# Substitutions in a nanobody against a putative restriction endonuclease domain-containing protein

Target sequence: MSITKHVPISVDEYLAEELVSDVKHEYLGGYAYAMAGATNVHNRVAANLLGVLHAQLRGKPCEPFNSDTKVRIEQAAYPRFYYPDGMVVCDPNDPEETFQDRPVLIAEVISESTRRTDDGEKRSAYQTIPTLDVYLVLETESPCVTVHRRTSEGFEIELYEGIDAVIPLSTIEAEVPLQDLYERVQFAK

Starting nanobody: QVQLQESGGGLVQAGGSLRLSCAASGSTSSINGNGWYRQAPGKLRELVAAISRTGKTQYADSVKGRFTISRDNAKNTVYLQMNSLKAEDTAVYYCNARVILDGLRVGYWGQGTQVTVSS

Co-folded model of the target and the binder:
């Protein structure tokens, strides 16, 4: 006689099963949620960001990671794992591990379908990470980036609009010109 | 809903083999992945082997090369072939099935089948 029951998934079970899964899952305190695939424009913006950061961080201590790298967040009310679209880490985890604990920068590319439901919850969770200096929100429908930057009084919002804007990332000795970030991205008129 | 029934457990001498079966019924087309877990008394439940809908597999280090997970889609049955059994493989073995329900990965578990490996 089988018994069917919905039980929380432990962190160890999540990590082990994620290695064999056909799709990525985000993990929120016992629950794993399947991620949808992204559009080409979403992935182009993410790839452009990675390319810009990779070029500027060569030979420096900090390194960028793409959307296949999980971030582990244990500082929130319950453990969480996300796959941010971009991440910079200056004190990386052991190369054999499948996640990073100490990002200094996280970036998310916003799609219309995720704009309202995910931004606040993810932002709040990311901001609990002690090392996080910058959280970037990259629009796909206009050349616009919202930056949440850590200050002595918490995170403050900066808005960068237009192809000529440049985002300073002085703490990692880098910058992100929106011209480079949005290369080959076409916007609706 | 998915219901799971394990079978094939029992007593076996070290070095021997067993084949566990996990028959699924109900909404079996919704199954996204399957796994075998085990739990010895006083220990946490641990993953032994898993297989995805597309056939990717993962094994615990302690069983690699000795255990094989496989699936027969026509019978809605998942198998765990256990070879070269050791005393430390003694545990209750549980199969599970994972489905995606409105984006949420949920699991269904069988009742477990005892495997005892004697020296």
């Amino acid at each position: 006689m089988s018994i069917t029951k919905h039980v929380p998934i432990s962190v160890d079970e999540y990590l082990a099963e994620e290695l064999v899964s056909d799709v990525k899952h985000e993990y929120l305190g016992g629950y794993a949620y399947a991620m949808a695939g992204a559009t080409n424009v979403h992935n182009r913006v993410a790839a452009n960001l990675l390319g810009v950061l990779h070029a500027q961080l060569r030979g420096k201590p900090c390194e960028p990671f793409n959307s296949d790298t999980k971030v582990r967040i244990e500082q929130a009310a319950y453990p969480r794992f996300y796959y941010p679209d971009g991440m910079v880490v200056c004190d990386p985890n052991d190369p054999e591990e499948t996640f990073q604990d100490r990002p200094v920068l996280i970036a998310e590319v916003i799609s219309e379908s995720t704009r309202r439901t995910d931004d606040g919850e993810k932002r709040s969770a990311y901001q609990t990470i002690p090392t996080l200096d910058v959280y970037l929100v990259l629009e796909t429908e206009s050349p616009c980036v919202t930056v949440h930057r850590r200050t002595s009084e918490g995170f403050e919002i900066e808005l960068y609009e237009g192809i000529d804007a440049v985002i300073p990332l002085s703490t990692i000795e880098a910058e992100v010109p929106l011209q480079d970030l949005y290369e080959r991205v076409q916007f609706a008129k | 809903q998915v219901q799971l029934q394990e079978s094939g457990g029992g007593l076996v001498q070290a070095g021997g083999s067993l084949r566990l079966s996990c028959a699924a019924s109900g909404s079996t087309s919704s199954i996204n992945g399957n796994g075998w877990y085990r739990q010895a008394p006083g220990k946490l439940r641990e993953l032994v082997a898993a297989i995805s809908r597309t056939g990717k597999t993962q094994y615990a280090d302690s069983v690699k090369g000795r255990f094989t997970i496989s699936r027969d889609n026509a019978k809605n049955t998942v198998y765990l072939q256990m070879n070269s059994l050791k005393a430390e493989d003694t545990a209750v073995y549980y199969c599970n099935a994972r489905v995606i329900l409105d984006g949420l990965r949920v699991g269904y578990w069988g009742q477990g089948t005892q495997v005892t490996v004697s020296s």

The site on the target, a putative restriction endonuclease domain-containing protein, includes a helix carrying E13, A16, E17, E18, L19 and V20, the following loop with S21 and D22, strand residues H25 and Y31 to A34, and an N-terminal stretch around I9. The binder's framework meets the helix, CDR2 lies against L19 to D22, and CDR3 runs along the strand.

All structures and binding effects here are model predictions, not experimental findings. Numbering is sequential along each chain, with no antibody scheme. Each mutant is made from and compared with the incumbent, the best design up to that point.

## R to L at position 105

Binder R105, in CDR3, forms a salt bridge with target E17, rests against H25 and A32, and pairs its backbone with that of A32. Leucine is predicted to leave a far weaker binder, and the starting design stays. The mutant cannot be placed reliably on the target. A purely hydrocarbon side chain probably suits this polar, acidic spot poorly.

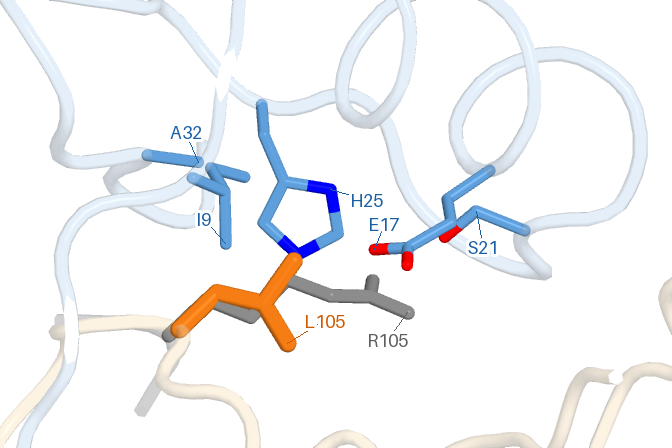
R to L at position 105 near target I9, E17, S21, H25 and A32, with the old side chain gray, the new one orange and target residues blue. Throughout, dashed lines are the polar contacts of just the one model drawn; the text counts only contacts that most of the models share.

## R to Q at position 53 and T to D at position 54

Both CDR2 residues hydrogen-bond to target D22 through their backbones, and T54 also bonds to and touches it with its side chain. For this binder, the pair is predicted to hinder binding severely and is dropped. No dependable binding mode emerges. Removing a positive charge and adding a negative one beside D22 likely causes repulsion, though the substitutions cannot be judged separately.

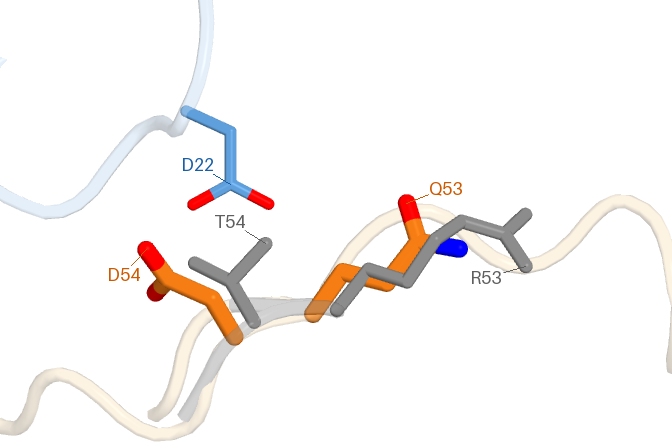
R to Q at position 53 and T to D at position 54, with target D22.

## T to S at position 54 and G to R at position 107

Binder T54 sits against target D22, while G107 in CDR3 only grazes target K5 and H6. Together the substitutions improve predicted affinity, and this mutant becomes the incumbent.

S54 keeps the hydrogen bonding to D22 without threonine's packing. R107 lies against target I9 and forms salt bridges with E13 and E17. A long cation reaching the acidic helix is the more plausible source of the gain, but neither substitution is tested alone.

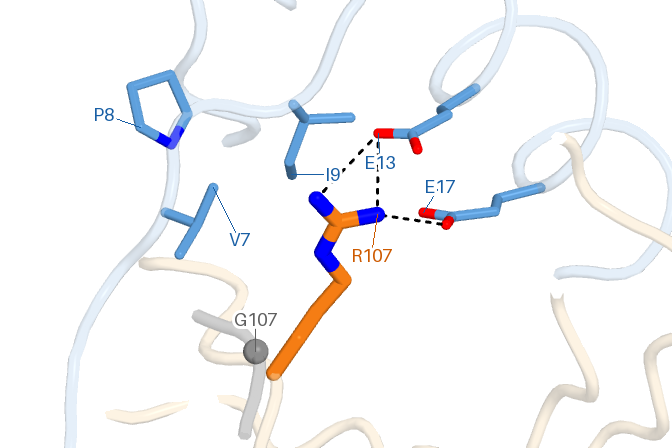
G to R at position 107, with target V7, P8, I9, E13 and E17.

## G to W at position 103

Binder G103, in CDR3, makes a backbone-to-backbone hydrogen bond with target A34. Tryptophan leaves an about equally good binder in the prediction and is not adopted. The backbone bond survives, and the ring settles against target A34 and A36. There is evidently room for bulk, but covering these small alanines seems to add little.

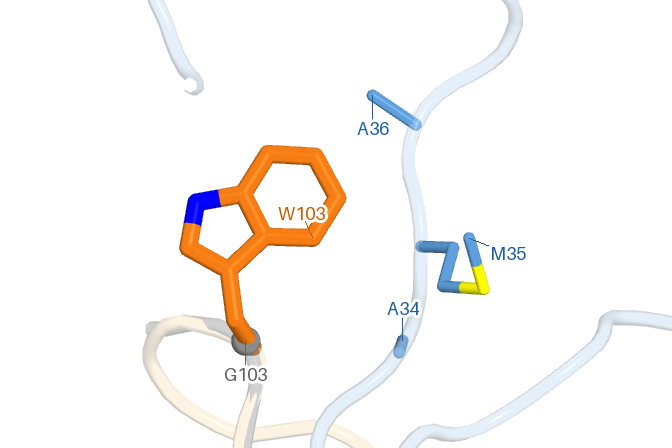
G to W at position 103, with target A34, M35 and A36.

## S to K at position 52

Binder S52, in CDR2, hydrogen-bonds to target D22. Lysine is expected to hinder binding greatly, so serine stays. The modelled complex has no trustworthy arrangement. Although its charge complements D22, lysine is probably too long for the space where CDR2 meets the target loop.

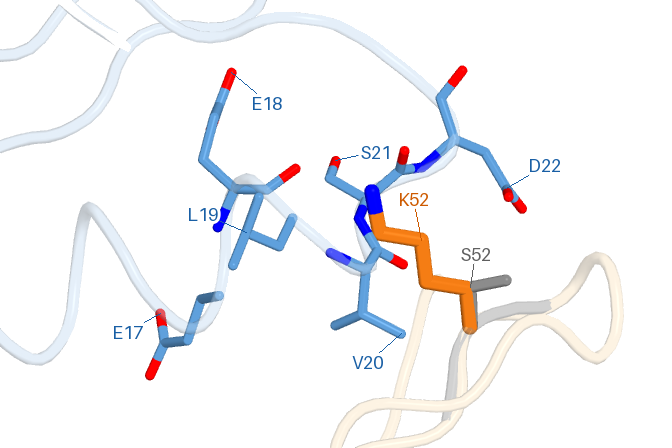
S to K at position 52, overlaid on the earlier design's pose, with target E17 through D22.

## S to K at position 54 and K to M at position 56

Binder S54 hydrogen-bonds to target D22, and K56 lies on target V20 while bonding to the backbone of S21. The pair leaves predicted affinity essentially as is, and the incumbent stands.

K54 keeps the backbone bond to D22 and leans on that residue, while M56 keeps the V20 contact. The side-chain hydrogen bonds lost at both positions appear dispensable, unless the substitutions offset each other.

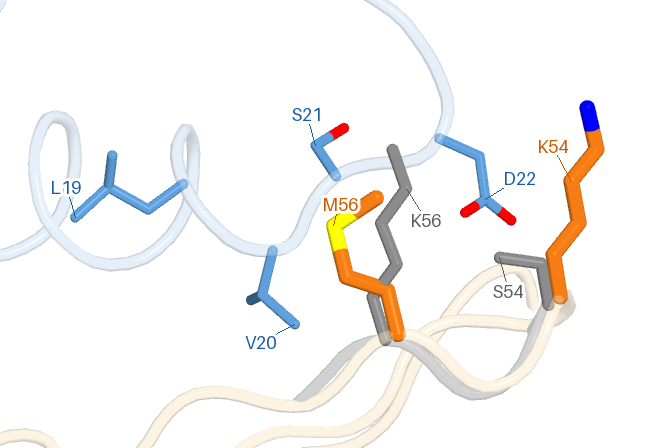
S to K at position 54 and K to M at position 56, with target L19 through D22.

## R to S at position 105

In the incumbent, R105 forms salt bridges with target E17 and E18, hydrogen-bonds to H25 and contacts both H25 and A32. Serine is predicted to leave a weaker binder and is set aside.

S105 retains only the packing and backbone pairing with A32, and binder R107 loses its salt bridge to target E13. New contacts from binder L4 and Q111 to the target's N-terminus do not compensate. Serine is likely too short to reach the polar groups here.

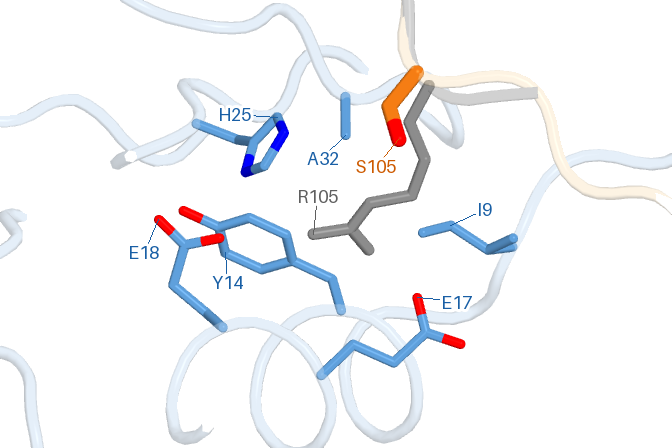
R to S at position 105, with target I9, Y14, E17, E18, H25 and A32.

## S to R at position 54

Binder S54 engages target D22 through both backbone and hydroxyl. For this binder, arginine is computed to be binding-neutral, and serine stays. R54 keeps the backbone bond and rests against D22 without forming a salt bridge. As with lysine, the shared backbone bond may matter more than the hydroxyl.

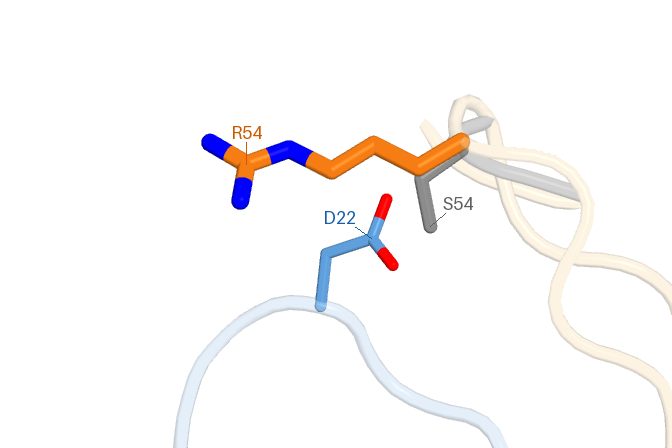
S to R at position 54, with target D22.

## S to R at position 54 and Y to Q at position 108

Binder S54 bonds to target D22, while Y108 in CDR3 has no persistent target contact in the incumbent. The combination weakens predicted affinity and is not kept.

R54 behaves as before, and Q108 merely brushes target T4. Since R54 alone is neutral, suspicion falls on position 108. The contacts do not explain the loss, though tyrosine may help support the CDR3 loop.

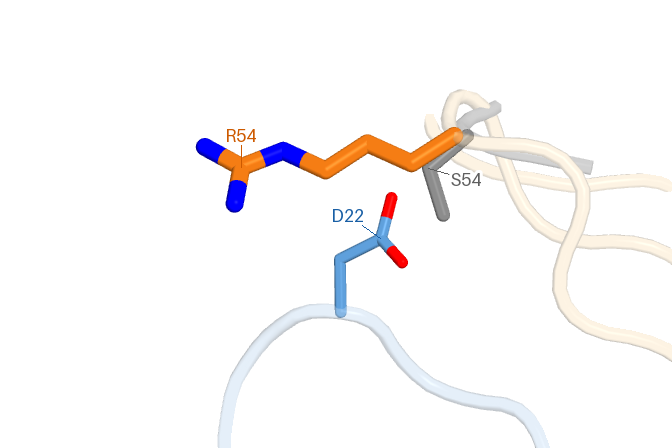
S to R at position 54 in the double mutant, with target D22.

## R to N at position 105

Binder R105 reaches target E17, E18, H25 and A32. Asparagine is predicted to leave a comparably good binder, and the incumbent holds.

The salt bridges go, but N105 keeps the hydrogen bond to H25, the packing on H25 and A32, and the backbone pairing. Set beside leucine and serine, this suggests that a polar group with enough reach matters more than charge.

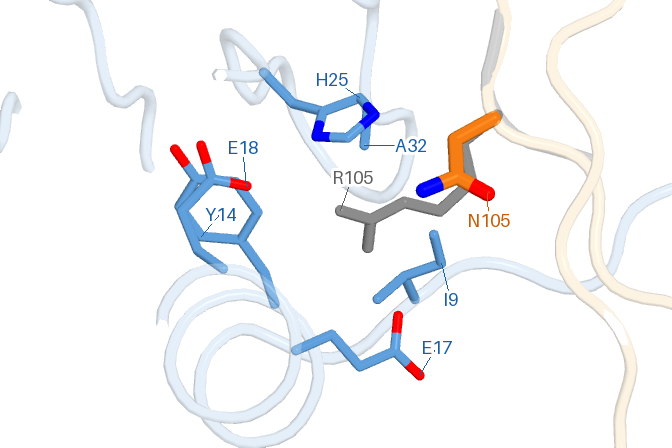
R to N at position 105, with target I9, Y14, E17, E18, H25 and A32.

## S to L at position 52

The hydroxyl of binder S52 bonds to target D22. In the prediction, leucine hinders binding badly, and it is discarded. No credible docked structure results. With charged lysine and nonpolar leucine faring alike, crowding is the likeliest common cause.

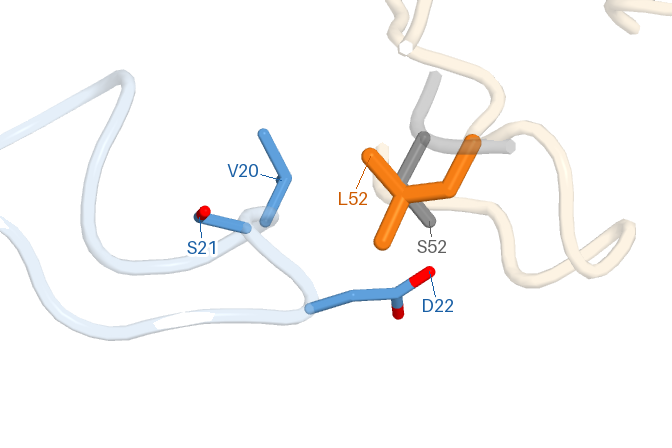
S to L at position 52, with target V20, S21 and D22.

## G to R at position 103

Binder G103 holds target A34 through backbone pairing alone. Arginine improves predicted affinity for the target and joins S54 and R107 in the new incumbent.

R103 preserves the pairing and adds a side-chain hydrogen bond to the backbone of A34. Given that tryptophan's packing brings no gain, the benefit plausibly comes from this polar contact, perhaps aided by positive charge near an acidic target.

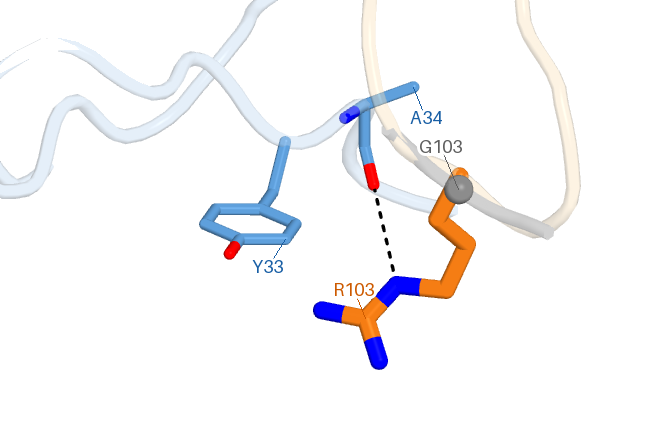
G to R at position 103, with target Y33 and A34.

## V to I at position 106

Binder V106, in CDR3, only skims target H6. Isoleucine leaves an equally good binder by prediction and is not carried forward. I106 stays just as distant from H6, while binder R98 gains packing against target E17. The added carbon apparently finds nothing to fill.

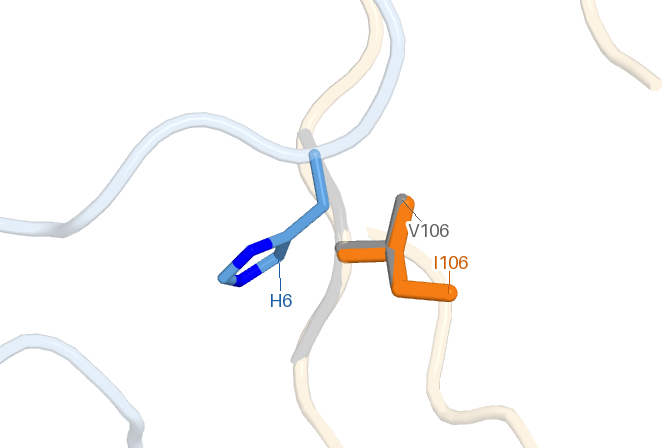
V to I at position 106, with target H6.

## V to M at position 106

The starting point is again V106, with its faint contact to target H6. For this binder, methionine is predicted to be binding-neutral, so valine stays.

M106 reaches target T4 and H6. Binder R98, R103 and Y108 also gain packing on target E17, Y33 and T4, respectively. The N-terminal segment may be too exposed or mobile for extra contact to count.

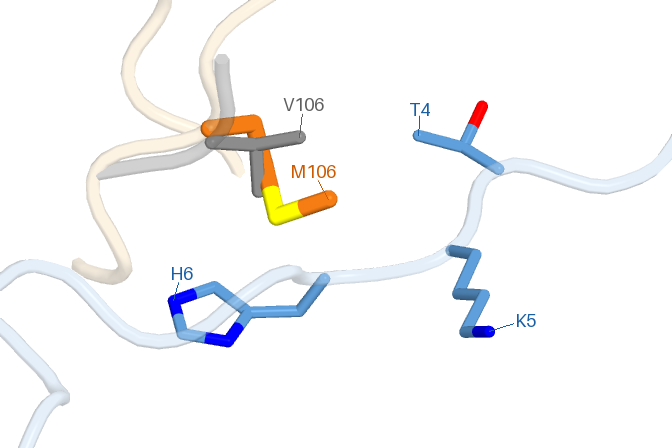
V to M at position 106, with target T4, K5 and H6.

## Q to I at position 58

Binder Q58, in CDR2, lies against target L19 and V20. Isoleucine leaves computed affinity about where it is and is not adopted.

I58 contacts target A16 and V20 instead. Binder L47 loses its contact with A16, while R98 gains one with E17. Packing on this hydrophobic patch seems to be redistributed with no net benefit.

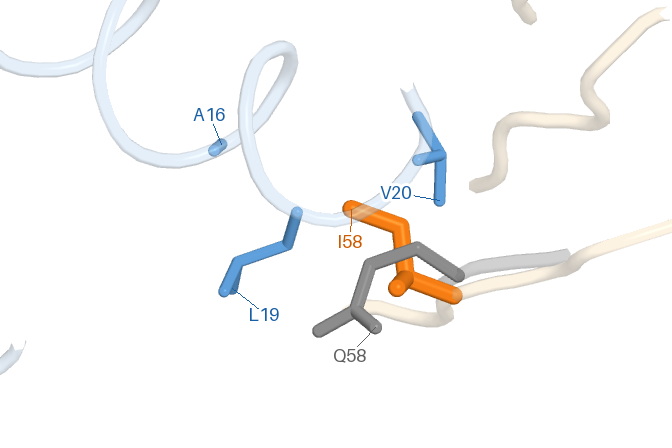
Q to I at position 58, with target A16, L19 and V20.

## S to A at position 52 and R to Q at position 105

Binder S52 bonds to target D22, while R105 forms salt bridges with E17 and E18 and packs against E17, H25 and A32. The pair is predicted to leave a similarly good binder, and the incumbent remains.

A52 hardly reaches target V20 and D22. Q105 hydrogen-bonds to E17 and keeps the A32 contacts. Binder K56 shifts its backbone partner from target S21 to L19, and R103 gains a salt bridge with target E26. These shifts could mask losses, but the result fits a need for smallness at 52 and polar reach at 105.

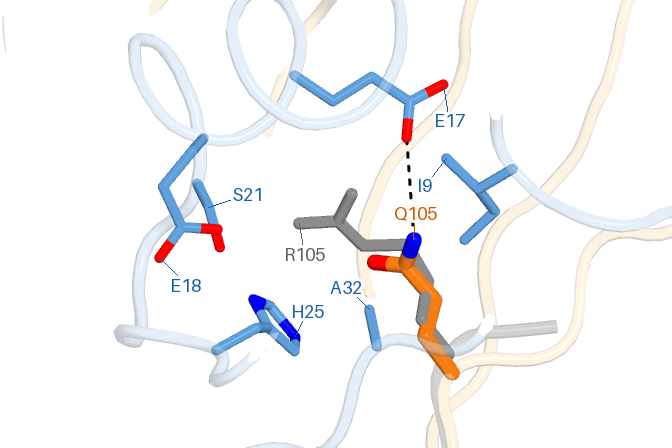
R to Q at position 105, with target I9, E17, E18, S21, H25 and A32.

## K to G at position 56

Binder K56 covers target V20 and bonds to the backbone of S21. Glycine is expected to be binding-neutral, and lysine stays. G56 scarcely contacts V20, while binder Y108 gains packing on target T4. Together with the methionine mutant, this suggests that the side chain at 56 contributes little.

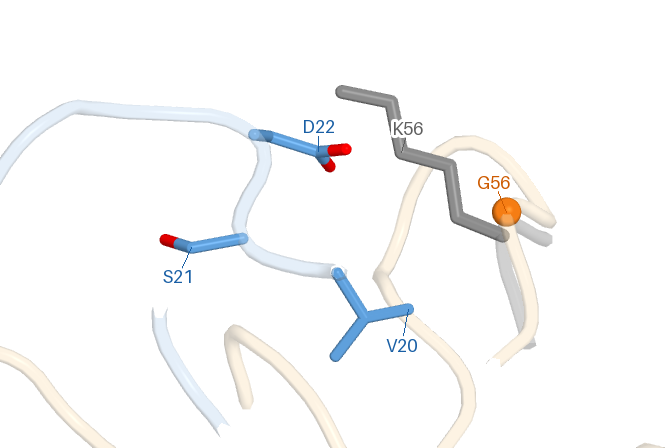
K to G at position 56, with target V20, S21 and D22.

## The resulting design

The best design carries T to S at position 54, G to R at position 103 and G to R at position 107. It is predicted to bind far better than the starting nanobody, and its interface is modelled with confidence.

Final sequence: QVQLQESGGGLVQAGGSLRLSCAASGSTSSINGNGWYRQAPGKLRELVAAISRSGKTQYADSVKGRFTISRDNAKNTVYLQMNSLKAEDTAVYYCNARVILDRLRVRYWGQGTQVTVSS

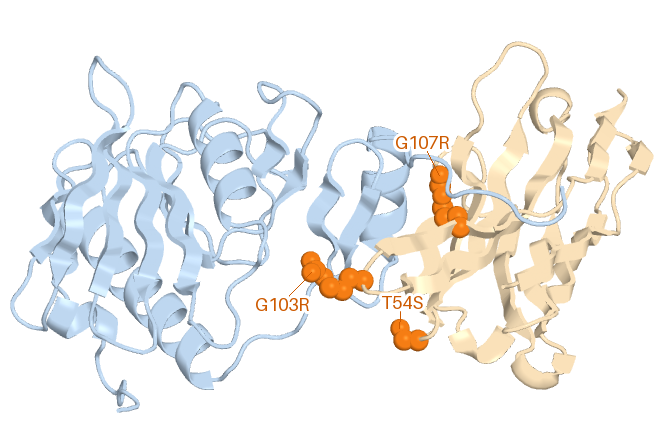
The whole final complex, with the target pale blue, the binder pale orange and side chains that differ from the start as orange spheres.

## What this target wants from a binder

The predictions favor a CDR3 that pairs its backbone with target A32 and A34 and offers long polar side chains. Arginine is preferred at binder 103, where it bonds to the A34 backbone. Arginine at 107 reaches target E13 and E17, although its benefit is seen only together with S54. Position 105 appears to need a polar side chain that reaches target H25 or E17: arginine or asparagine serves, as does glutamine alongside A52.

In CDR2, the predictions favor a small residue at 52 and backbone hydrogen bonding from 54 to target D22. Positions 54 and 56 accept quite different side chains, and added hydrophobic character at 58, 103 or 106 brings no predicted gain. Binder Y37, R45, L47 and A50 on the target helix, and I100 and L104 on the strand, also support the interface but are untested.

The predictions argue against bulk at 52, leucine or serine at 105, and making 53 and 54 more negative beside target D22. They also favor keeping binder Y108, despite its lack of steady contact with the target.